User: The target is a glutaredoxin domain-containing protein from Stomatobaculum, possibly just one domain of it. The binder is an antibody Fv.

Target sequence: MAKEILLFTRDDCGYCAKAHKGIRELMEENPVYKTLHIREVEETREPEFIEKFDYYAVPTLYLGGVKKFEAHIGMGYDEIKTAVKRVFDEALD

Starting Fv: VH: QVQLVQSGAEVKKPGASVKVSCKASGYTSIRLVIHWVRQAPGQGLEWMGYILIDNGVTKYNEKFKGKATMTSDTSASTAYMELSSLRSDDTAVYYCARLDASSTKGMDYWGQGTTVTVSS VL: DIVMTQSPSTLSASVGDRVTITCKASQSIDDDLAWYQQKPGKAPKLLISDASSLESGVPSRFSGSGSGTEFTLTISSLQPDDFATYFCQQDYRLPYTFGQGTKLEIK

The two are predicted to dock like this:
């Protein structure tokens, strides 16, 4: 039973760009992360879909329907990458 | 066309408090973040914290915890900052500035500033 | 906290000059650096975000460069309207911090 990672983003979101960079680097550093099933939802293109989820800011990560990470203003790249890695590691367990 | 309009100048005695307002208009985003920045006379800029107007979520610069309290009135699109137990070194211009909640592009709109003078 | 150090503190220059202001961060902030202009009695005005991205309505004579820990603001041909104080600010991590400012004065 594979758990799906659901990644909510918005185009023109600087924190989302940091999350994308973090994901790329994590997958290069540890290829096992490439086996993860990540579904990305751009929130402005799917407004009815996002109403089903309880988040306020992007990027936000859900694992198996549970929110695991939600960004806040003033997060550095290292903080975002660390948070993404924690979700990835939990998804592999 | 985004505008931030702050309340007027205040003169206070030590030990008093003051509440500065910042009203936002002309924007279409509901995820408005208001930052507070102070500038003491002849000095540089210090970031104090932010508030999300629509849900009241705050982050404080640790230096100003206990001094500053940020609140909001969502229906009025207004942010407030209250300074307590005023001392002479709280004399400064206090700016509000806006940033979209998902933006990393810096503070693109600023209020006109509110001068708070604390003197005996 | 990330300390932002500007140099010079004061710069005297003439209309038409090319001027450069530098900003150094105490740790890497990637390109999360903004430049502001402030005139006496006025609020700061955002000129540049993400180290090099010029804000709408800002004259093209302004440019920014750098990444990591060292950044520059350049005015290619100084105009009378450019005499002001300039601040850099990191928006990489809370608390956000500003440089101490560079006052650009007419020679």
């Amino acid at each position: 039973m594979a758990k799906e990672i659901l990644l909510f983003t918005r185009d023109d979101c600087g924190y989302c760009a940091k999350a994308h960079k973090g994901i790329r680097e994590l997958m290069e550093e540890n290829p096992v992360y490439k086996t993860l099933h990540i579904r990305e939802v751009e929130e402005t293109r799917e407004p009815e879909f996002i109403e089903k989820f309880d988040y306020y800011a992007v990027p936000t990560l859900y694992l198996g329907g549970v929110k695991k990470f939600e960004a806040h203003i003033g997060m550095g790249y290292d903080e975002i990458k660390t948070a993404v890695k924690r979700v990835f590691d939990e998804a592999l367990d | 066309q985004v505008q931030l309009v702050q309340s007027g100048a205040e003169v206070k005695k030590p030990g008093a408090s003051v509440k500065v307002s910042c009203k936002a208009s002309g924007y279409t985003s509901i995820r408005l973040v208001i930052h507070w920045v102070r500038q003491a006379p002849g000095q540089g800029l210090e970031w104090m914290g932010y508030i999300l107007i629509d849900n009241g979520v705050t982050k404080y610069n640790e230096k100003f915890k206990g001094k500053a309290t940020m609140t909001s009135d969502t229906s009025a699109s207004t942010a407030y900052m209250e300074l307590s137990s005023l001392r002479s070194d709280d004399t400064a211009v206090y700016y509000c500035a806006r940033l979209d909640a998902s933006s990393t592009k810096g503070m693109d709109y600023w209020g006109q500033g509110t001068t708070v003078t604390v003197s005996s | 906290d990330i300390v932002m150090t500007q140099s010079p503190s004061t710069l005297s220059a003439s209309v038409g000059d090319r001027v450069t202001i530098t900003c150094k961060a105490s740790q890497s902030i990637d390109d999360d650096l903004a430049w502001y202009q402030q005139k006496p009695g006025k609020a700061p005005k955002l000129l540049i975000s993400d180290a090099s991205s010029l804000e709408s309505g800002v004259p093209s004579r302004f440019s920014g460069s750098g990444s990591g820990t060292e950044f520059t603001l350049t005015i290619s041909s100084l105009q009378p309207d450019d005499f002001a104080t300039y601040f850099c600010q990191q928006d990489y991590r809370l608390p956000y911090t500003f440089g101490q400012g560079t006052k650009l004065e007419i020679k």

Where is the binding site?

Model: It spans target loops carrying Arg10, Glu43, Tyr56 and His72 through Gly76, along with helical residues including Tyr15, Lys18, Tyr77 and Asp78. All structures and binding effects here are computed, not measured. Numbering is sequential along each chain, and binder residues are marked VH or VL.

User: The first step changes VH Asp54 to Glu and VL Glu55 to Ala. The aspartate hydrogen-bonds to target Tyr56, while VL Glu55 has no lasting contact. Is the variant predicted to bind more strongly?

Model: No, it appears to bind more weakly. Its placement on the target is uncertain, so contacts cannot show which substitution matters. The start remains the parent sequence, the best design so far, on which each step builds.

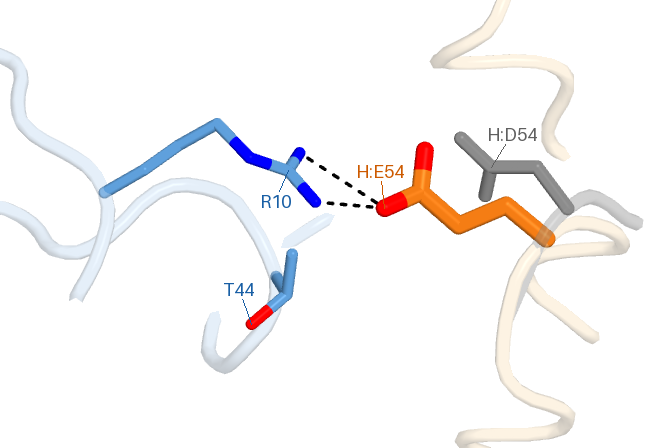
VH Asp54 to Glu near target Arg10 and Thr44, with the old binder overlaid on the new pose, the old side chain gray, the new orange and target residues blue. The close-ups each come from a single predicted structure, whose polar contacts are dashed; the description keeps to bonds found in a majority of the models.

User: VH Arg31 forms a salt bridge with target Glu43, lies against Tyr56 and bonds to its backbone, close to the like-charged Arg10. VL Asp32 pairs with target Lys18. Is VH Arg31 to Lys with VL Asp32 to Ile favourable or unfavourable?

Model: Unfavourable, by prediction, and no reliable pose emerges. Lysine keeps the charge but lacks arginine's flat hydrogen-bonding group, and isoleucine cannot form a salt bridge. Either loss could be responsible.

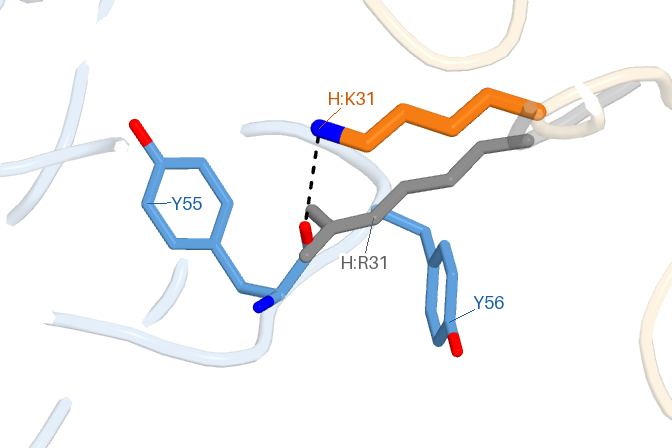
VH Arg31 to Lys near target Tyr55 and Tyr56, with the old binder overlaid on the new pose.

User: What's the effect of changing only that partner of target Lys18, VL Asp32 to Lys?

Model: Negative, as modelled. The pose is unresolved, but the charge reversal probably replaces attraction to Lys18 with repulsion.

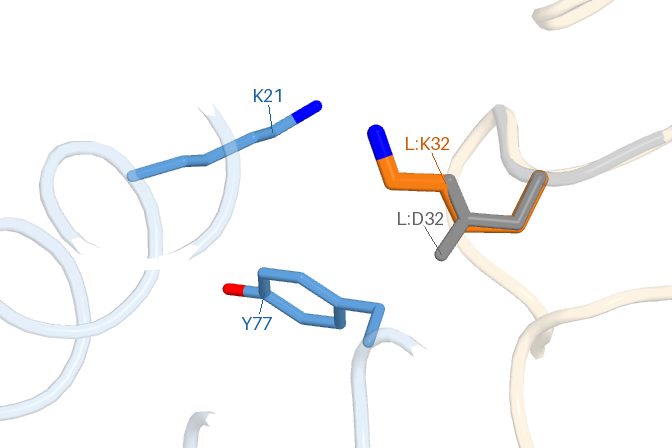
VL Asp32 to Lys near target Lys21 and Tyr77, with the old binder overlaid on the new pose.

User: VL Asp32 to Pro and VL Arg93 to Ser replace the salt-bridge partners of target Lys18 and Asp78, respectively. Is stronger binding predicted?

Model: No, it looks weaker, with no dependable pose. Losing the charge pairs is a plausible cause, and proline may also distort its loop.

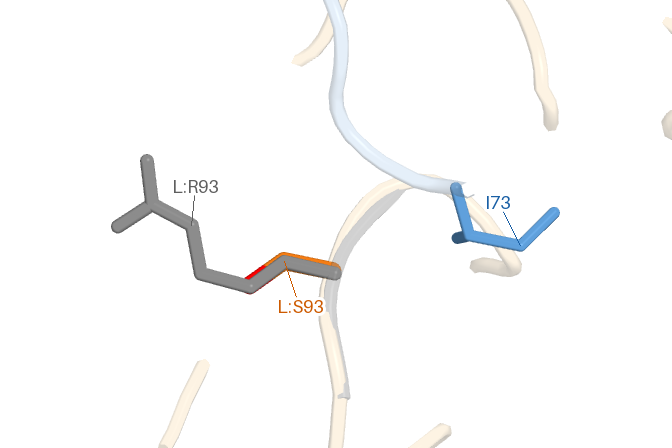
VL Arg93 to Ser near target Ile73, with the old binder overlaid on the new pose.

User: VH Leu99, in CDR-H3, rests against target Ile73. Is VH Leu99 to Gln favourable or unfavourable?

Model: Favourable, by a large predicted margin, and this becomes the parent sequence. The glutamine only grazes target Tyr15 and Ile73. Elsewhere, VH Asn55 settles against target Tyr56, and VL Tyr96 loses its hydrogen bond to the target Gly74 backbone. A polar side chain may suit this spot better, though the contacts don't explain so large a gain.

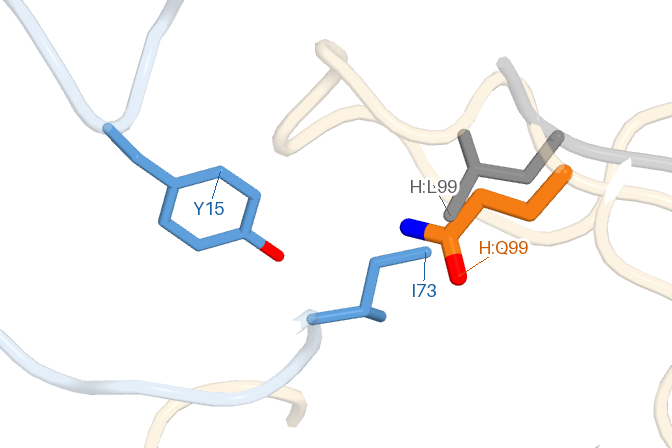
VH Leu99 to Gln beside target Tyr15 and Ile73.

User: VL Asp30, in CDR-L1, just brushes target Tyr77. What's the effect of VL Asp30 to Tyr?

Model: Negative, in the prediction. The new ring lies against Tyr77 and VH Tyr50 bonds to the target Ile73 backbone, but VH Asn55 leaves target Tyr56. The added bulk may shift the Fv slightly.

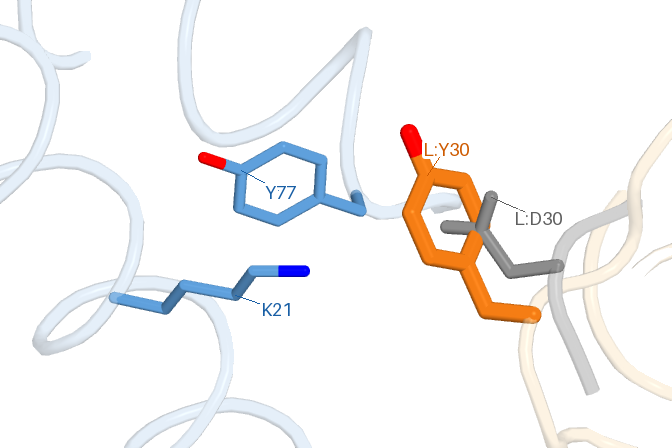
VL Asp30 to Tyr beside target Lys21 and Tyr77.

User: VH Asn55, in CDR-H2, sits against target Tyr56. Is VH Asn55 to Ser predicted to strengthen binding?

Model: No, it appears to weaken it. Serine makes no persistent contact, probably because it is too short to reach Tyr56. VH Tyr50 again bonds to the target Ile73 backbone, apparently without compensating.

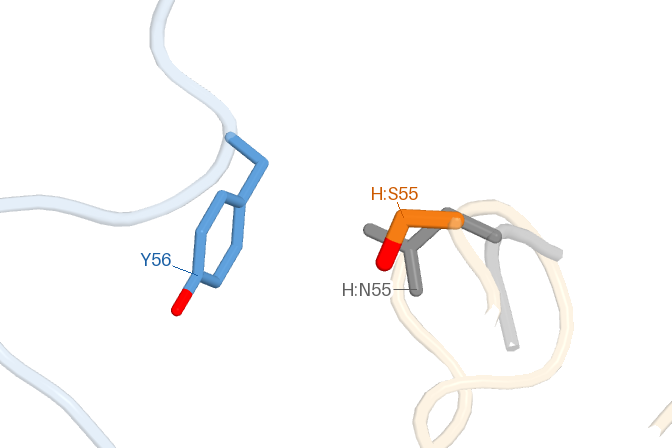
VH Asn55 to Ser beside target Tyr56.

User: VH Ser102, in CDR-H3, touches target Cys13 and shares a backbone hydrogen bond with Gly14. Is VH Ser102 to Lys favourable or unfavourable?

Model: Neither; it is predicted to be neutral, so the parent sequence stays. Lysine keeps the backbone bond and forms a salt bridge with target Asp12, but also lies against the positive Arg10. Attraction and repulsion may cancel.

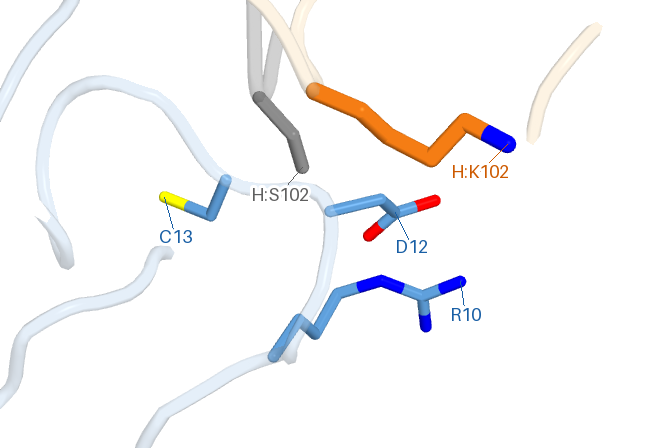
VH Ser102 to Lys beside target Arg10, Asp12 and Cys13.

User: In CDR-L3, VL Asp91 grazes target Gly74, while VL Leu94 rests on target His72 and Gly74 and bonds to the latter, backbone to backbone. What's the effect of VL Asp91 to Gly with VL Leu94 to Ile?

Model: Negative, as computed. The glycine skims target Tyr15 and Gly74. Isoleucine keeps the backbone bond but loses the packing, and VH Asn55 comes off target Tyr56. Branching nearer the backbone may fit poorly here, though neither substitution is tested alone.

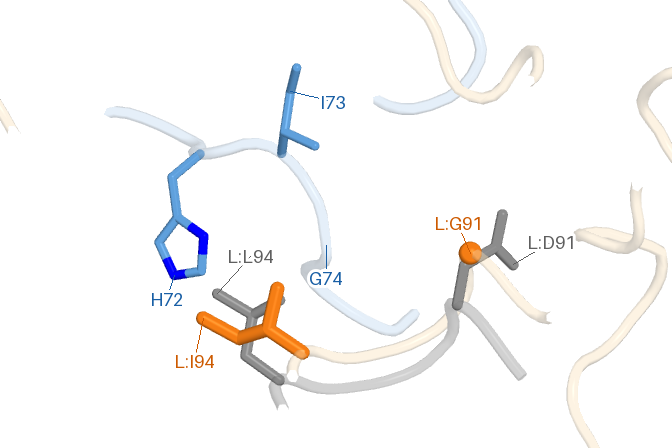
VL Leu94 to Ile and VL Asp91 to Gly beside target His72, Ile73 and Gly74.

User: VH Arg31 to Gln alters the residue holding target Glu43 and Tyr56, and VL Asp32 to Thr alters the partner of target Lys18. Is the pair predicted to bind more strongly?

Model: No, it appears to bind far more weakly, and cannot be placed reliably. Both replacements are polar but uncharged, suggesting that polarity cannot stand in for charge at one or both positions.

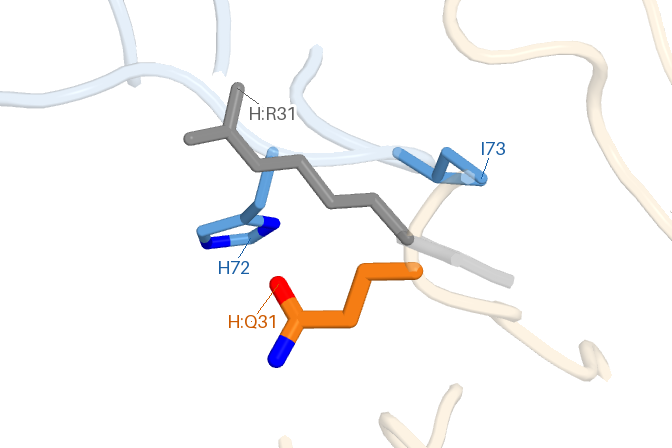
VH Arg31 to Gln near target His72 and Ile73, with the old binder overlaid on the new pose.

User: VL Tyr96 lies against target Gly74, which VL Asp91 hardly reaches. Is VL Asp91 to Gly with VL Tyr96 to Phe favourable or unfavourable?

Model: Favourable, by prediction, and both enter the parent sequence. Phenylalanine contacts target Ile73 as well as Gly74, the new glycine skims target Tyr15 and Gly74, and VL Leu94 loses its backbone bond. Removing a charge and a hydroxyl may suit this largely nonpolar patch, but the credit cannot be divided.

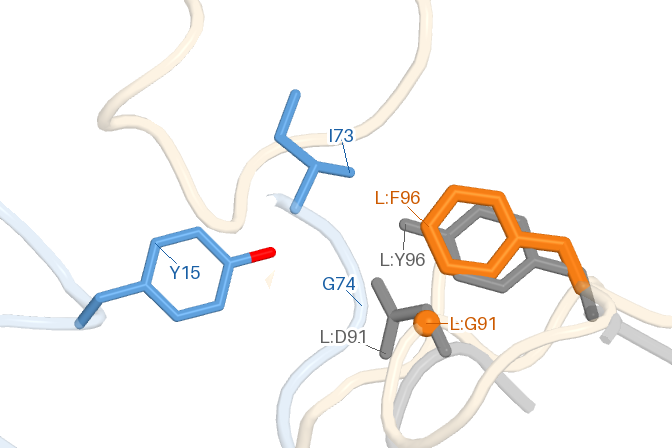
VL Tyr96 to Phe and VL Asp91 to Gly beside target Tyr15, Ile73 and Gly74.

User: In CDR-H2, VH Tyr50 rests on target Ile73, and VH Asp54 touches and hydrogen-bonds to target Tyr56. What's the effect of VH Tyr50 to Asn with VH Asp54 to Gly?

Model: Positive, as modelled, and both are carried forward. The asparagine has no stable contact and the glycine only brushes Tyr56. However, VH Ile30 now meets target Tyr56, and VH Ser102 meets target Val58. Smaller side chains may let neighbouring loops settle closer.

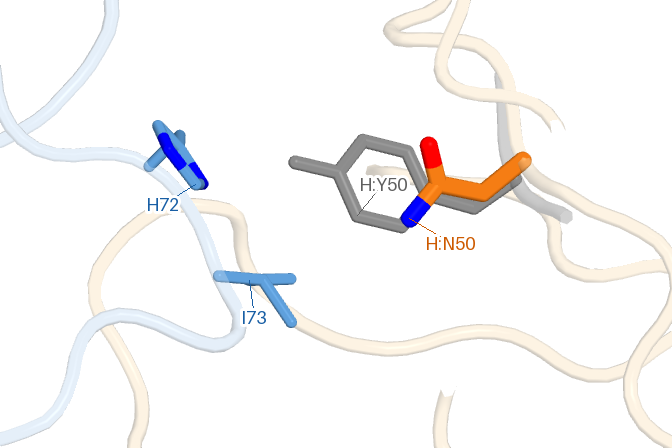
VH Tyr50 to Asn beside target His72 and Ile73.

User: VH Gly54 brushes target Tyr56, and VH Thr104 sits against target Gly14 and Tyr15. Is VH Gly54 to Glu with VH Thr104 to Tyr predicted to bind more strongly?

Model: No, it looks far weaker. The glutamate leans on Tyr56, and the new tyrosine keeps threonine's contacts while hydrogen-bonding to target Lys18. Yet VH Ile30 leaves Tyr56, VH Asp100 loses its salt bridge with target Arg10, and VH Ser102 loses its bond to the target Val58 backbone. One or both larger residues probably displace their neighbours.

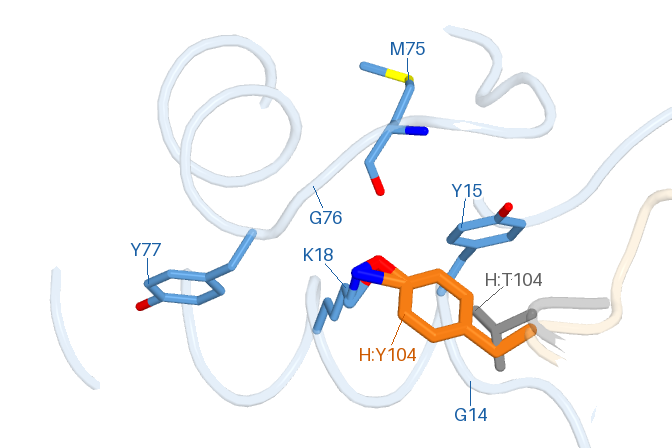
VH Thr104 to Tyr beside target Gly14, Tyr15, Lys18 and Met75 through Tyr77.

User: VH Asn55 contacts target Tyr56, and VH Ser102 touches target Val58 and bonds to its backbone. Is VH Asn55 to Phe with VH Ser102 to Tyr favourable or unfavourable?

Model: Neither; the prediction is about level, and they are not kept. The phenylalanine and VH Val57 lie against target Tyr56, and the new tyrosine covers target Cys13 and Val58. That packing may be offset by losses: the Val58 hydrogen bond, the VH Ile30 contact, and salt bridges from VH Asp100 to target Arg10 and VL Arg93 to target Glu79.

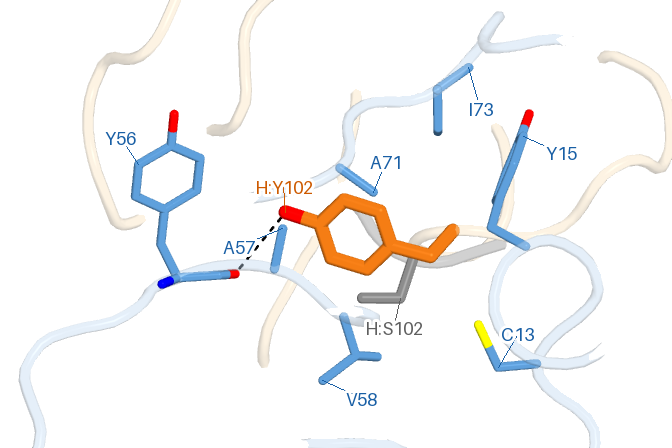
VH Ser102 to Tyr among target residues including Cys13, Tyr15, Tyr56 and Val58.

User: VL Arg93 pairs with target Asp78 and Glu79. What's the effect of VL Arg93 to Tyr?

Model: Neutral, as computed, so arginine stays. Tyrosine lies across target Gly76, Asp78 and Glu79 and hydrogen-bonds to Asp78. VL Leu94 regains its backbone bond, while VL Tyr92 trades its Asp78 contacts for a bond to the target Tyr77 backbone. The gains seem to balance the lost charge pairing.

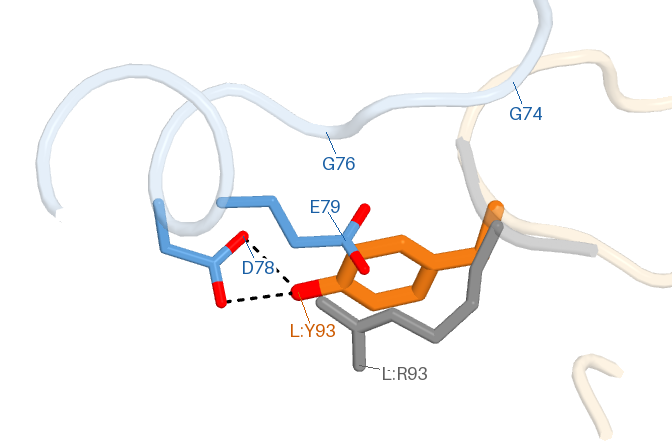
VL Arg93 to Tyr beside target Gly74, Gly76, Asp78 and Glu79.

User: VH Arg31 still holds target Glu43 and Tyr56, and VL Gly91 skims target Tyr15 and Gly74. Is VH Arg31 to Trp with VL Gly91 to Leu predicted to bind more strongly?

Model: No, it appears to bind far more weakly, with no trustworthy pose. Tryptophan cannot keep the salt bridge, and leucine may crowd the interface; either could account for the drop.

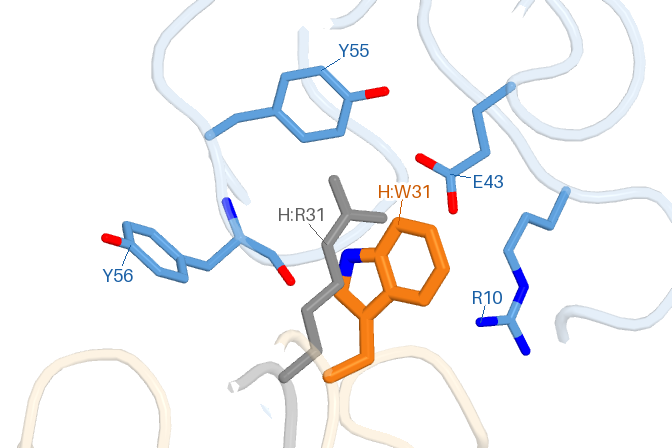
VH Arg31 to Trp near target Arg10, Glu43, Tyr55 and Tyr56, with the old binder overlaid on the new pose.

User: VL Phe96 presses on target Ile73 and Gly74. Is VL Phe96 to Leu favourable or unfavourable?

Model: Favourable, in the prediction, and it joins the parent sequence. Leucine touches both only lightly, while VH His35 now reaches Ile73. The smaller side chain may let this target loop sit deeper between VH and VL.

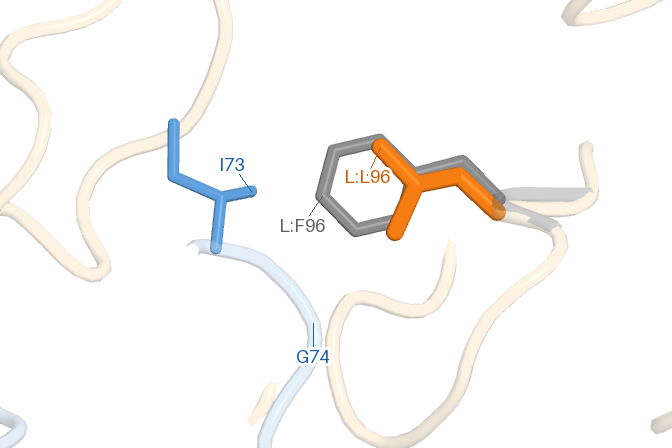
VL Phe96 to Leu beside target Ile73 and Gly74.

User: VL Tyr92 rests on target Gly76 and Asp78, shares a backbone bond with Gly76, and hydrogen-bonds to Asp78. What's the effect of VL Tyr92 to Phe?

Model: Neutral, by prediction, so tyrosine stays. Phenylalanine keeps the packing and the Gly76 bond but loses the bonding to Asp78, while VL Arg93 gains contact with target Glu79. The ring and backbone probably matter more than the hydroxyl.

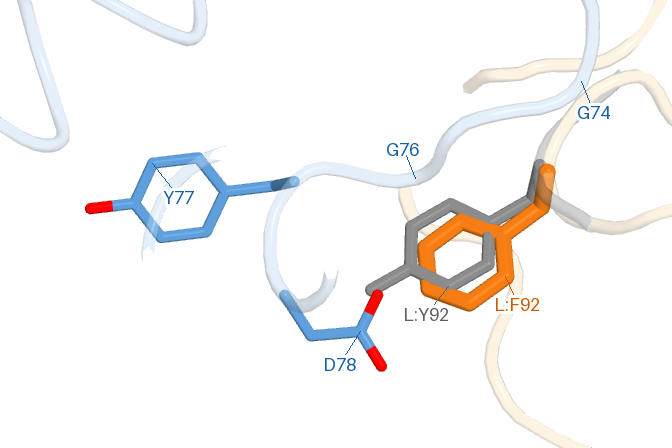
VL Tyr92 to Phe beside target Gly74, Gly76, Tyr77 and Asp78.

User: Which design ranks best overall?

Model: The one combining VH Tyr50 to Asn, VH Asp54 to Gly, VH Leu99 to Gln, VL Asp91 to Gly and VL Tyr96 to Leu. It is predicted to bind far better than the start.

Its sequence: VH: QVQLVQSGAEVKKPGASVKVSCKASGYTSIRLVIHWVRQAPGQGLEWMGNILIGNGVTKYNEKFKGKATMTSDTSASTAYMELSSLRSDDTAVYYCARQDASSTKGMDYWGQGTTVTVSS VL: DIVMTQSPSTLSASVGDRVTITCKASQSIDDDLAWYQQKPGKAPKLLISDASSLESGVPSRFSGSGSGTEFTLTISSLQPDDFATYFCQQGYRLPLTFGQGTKLEIK

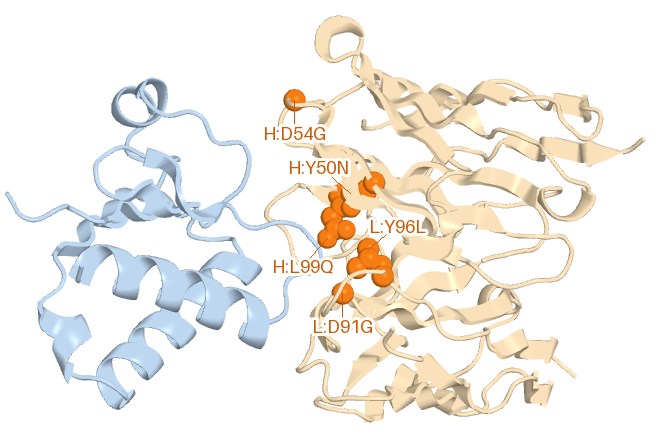
The whole final complex, with the target pale blue, the binder pale orange and side chains that differ from the start as orange spheres.

User: What does this target want from a binder?

Model: The predictions favour complementary charges: VH Arg31 for target Glu43, VL Asp32 for target Lys18, and VH Asp100 for target Arg10. Of these, only VL Asp32 is changed alone, so the case for the others is less direct.

They also favour close packing, with VH Ile30, Arg31, Leu52 and Asn55 around target Tyr56, and VH Val33, His35 and the polar Gln99 around target Ile73. VL Leu94 covers target His72 and Gly74, while the small VH Ser102 and Thr104 meet target Val58 and Tyr15, respectively. Near target Gly76 and Asp78, VL position 92 accepts tyrosine or phenylalanine, and VL position 93 arginine or tyrosine.

Smaller residues appear preferable at VL position 96 and, judging from paired substitutions, at VH positions 50 and 54 and VL position 91. The predictions argue against removing the charge partners of target Lys18 and Glu43, shortening VH Asn55, or adding bulk that gains a local contact at the expense of existing ones.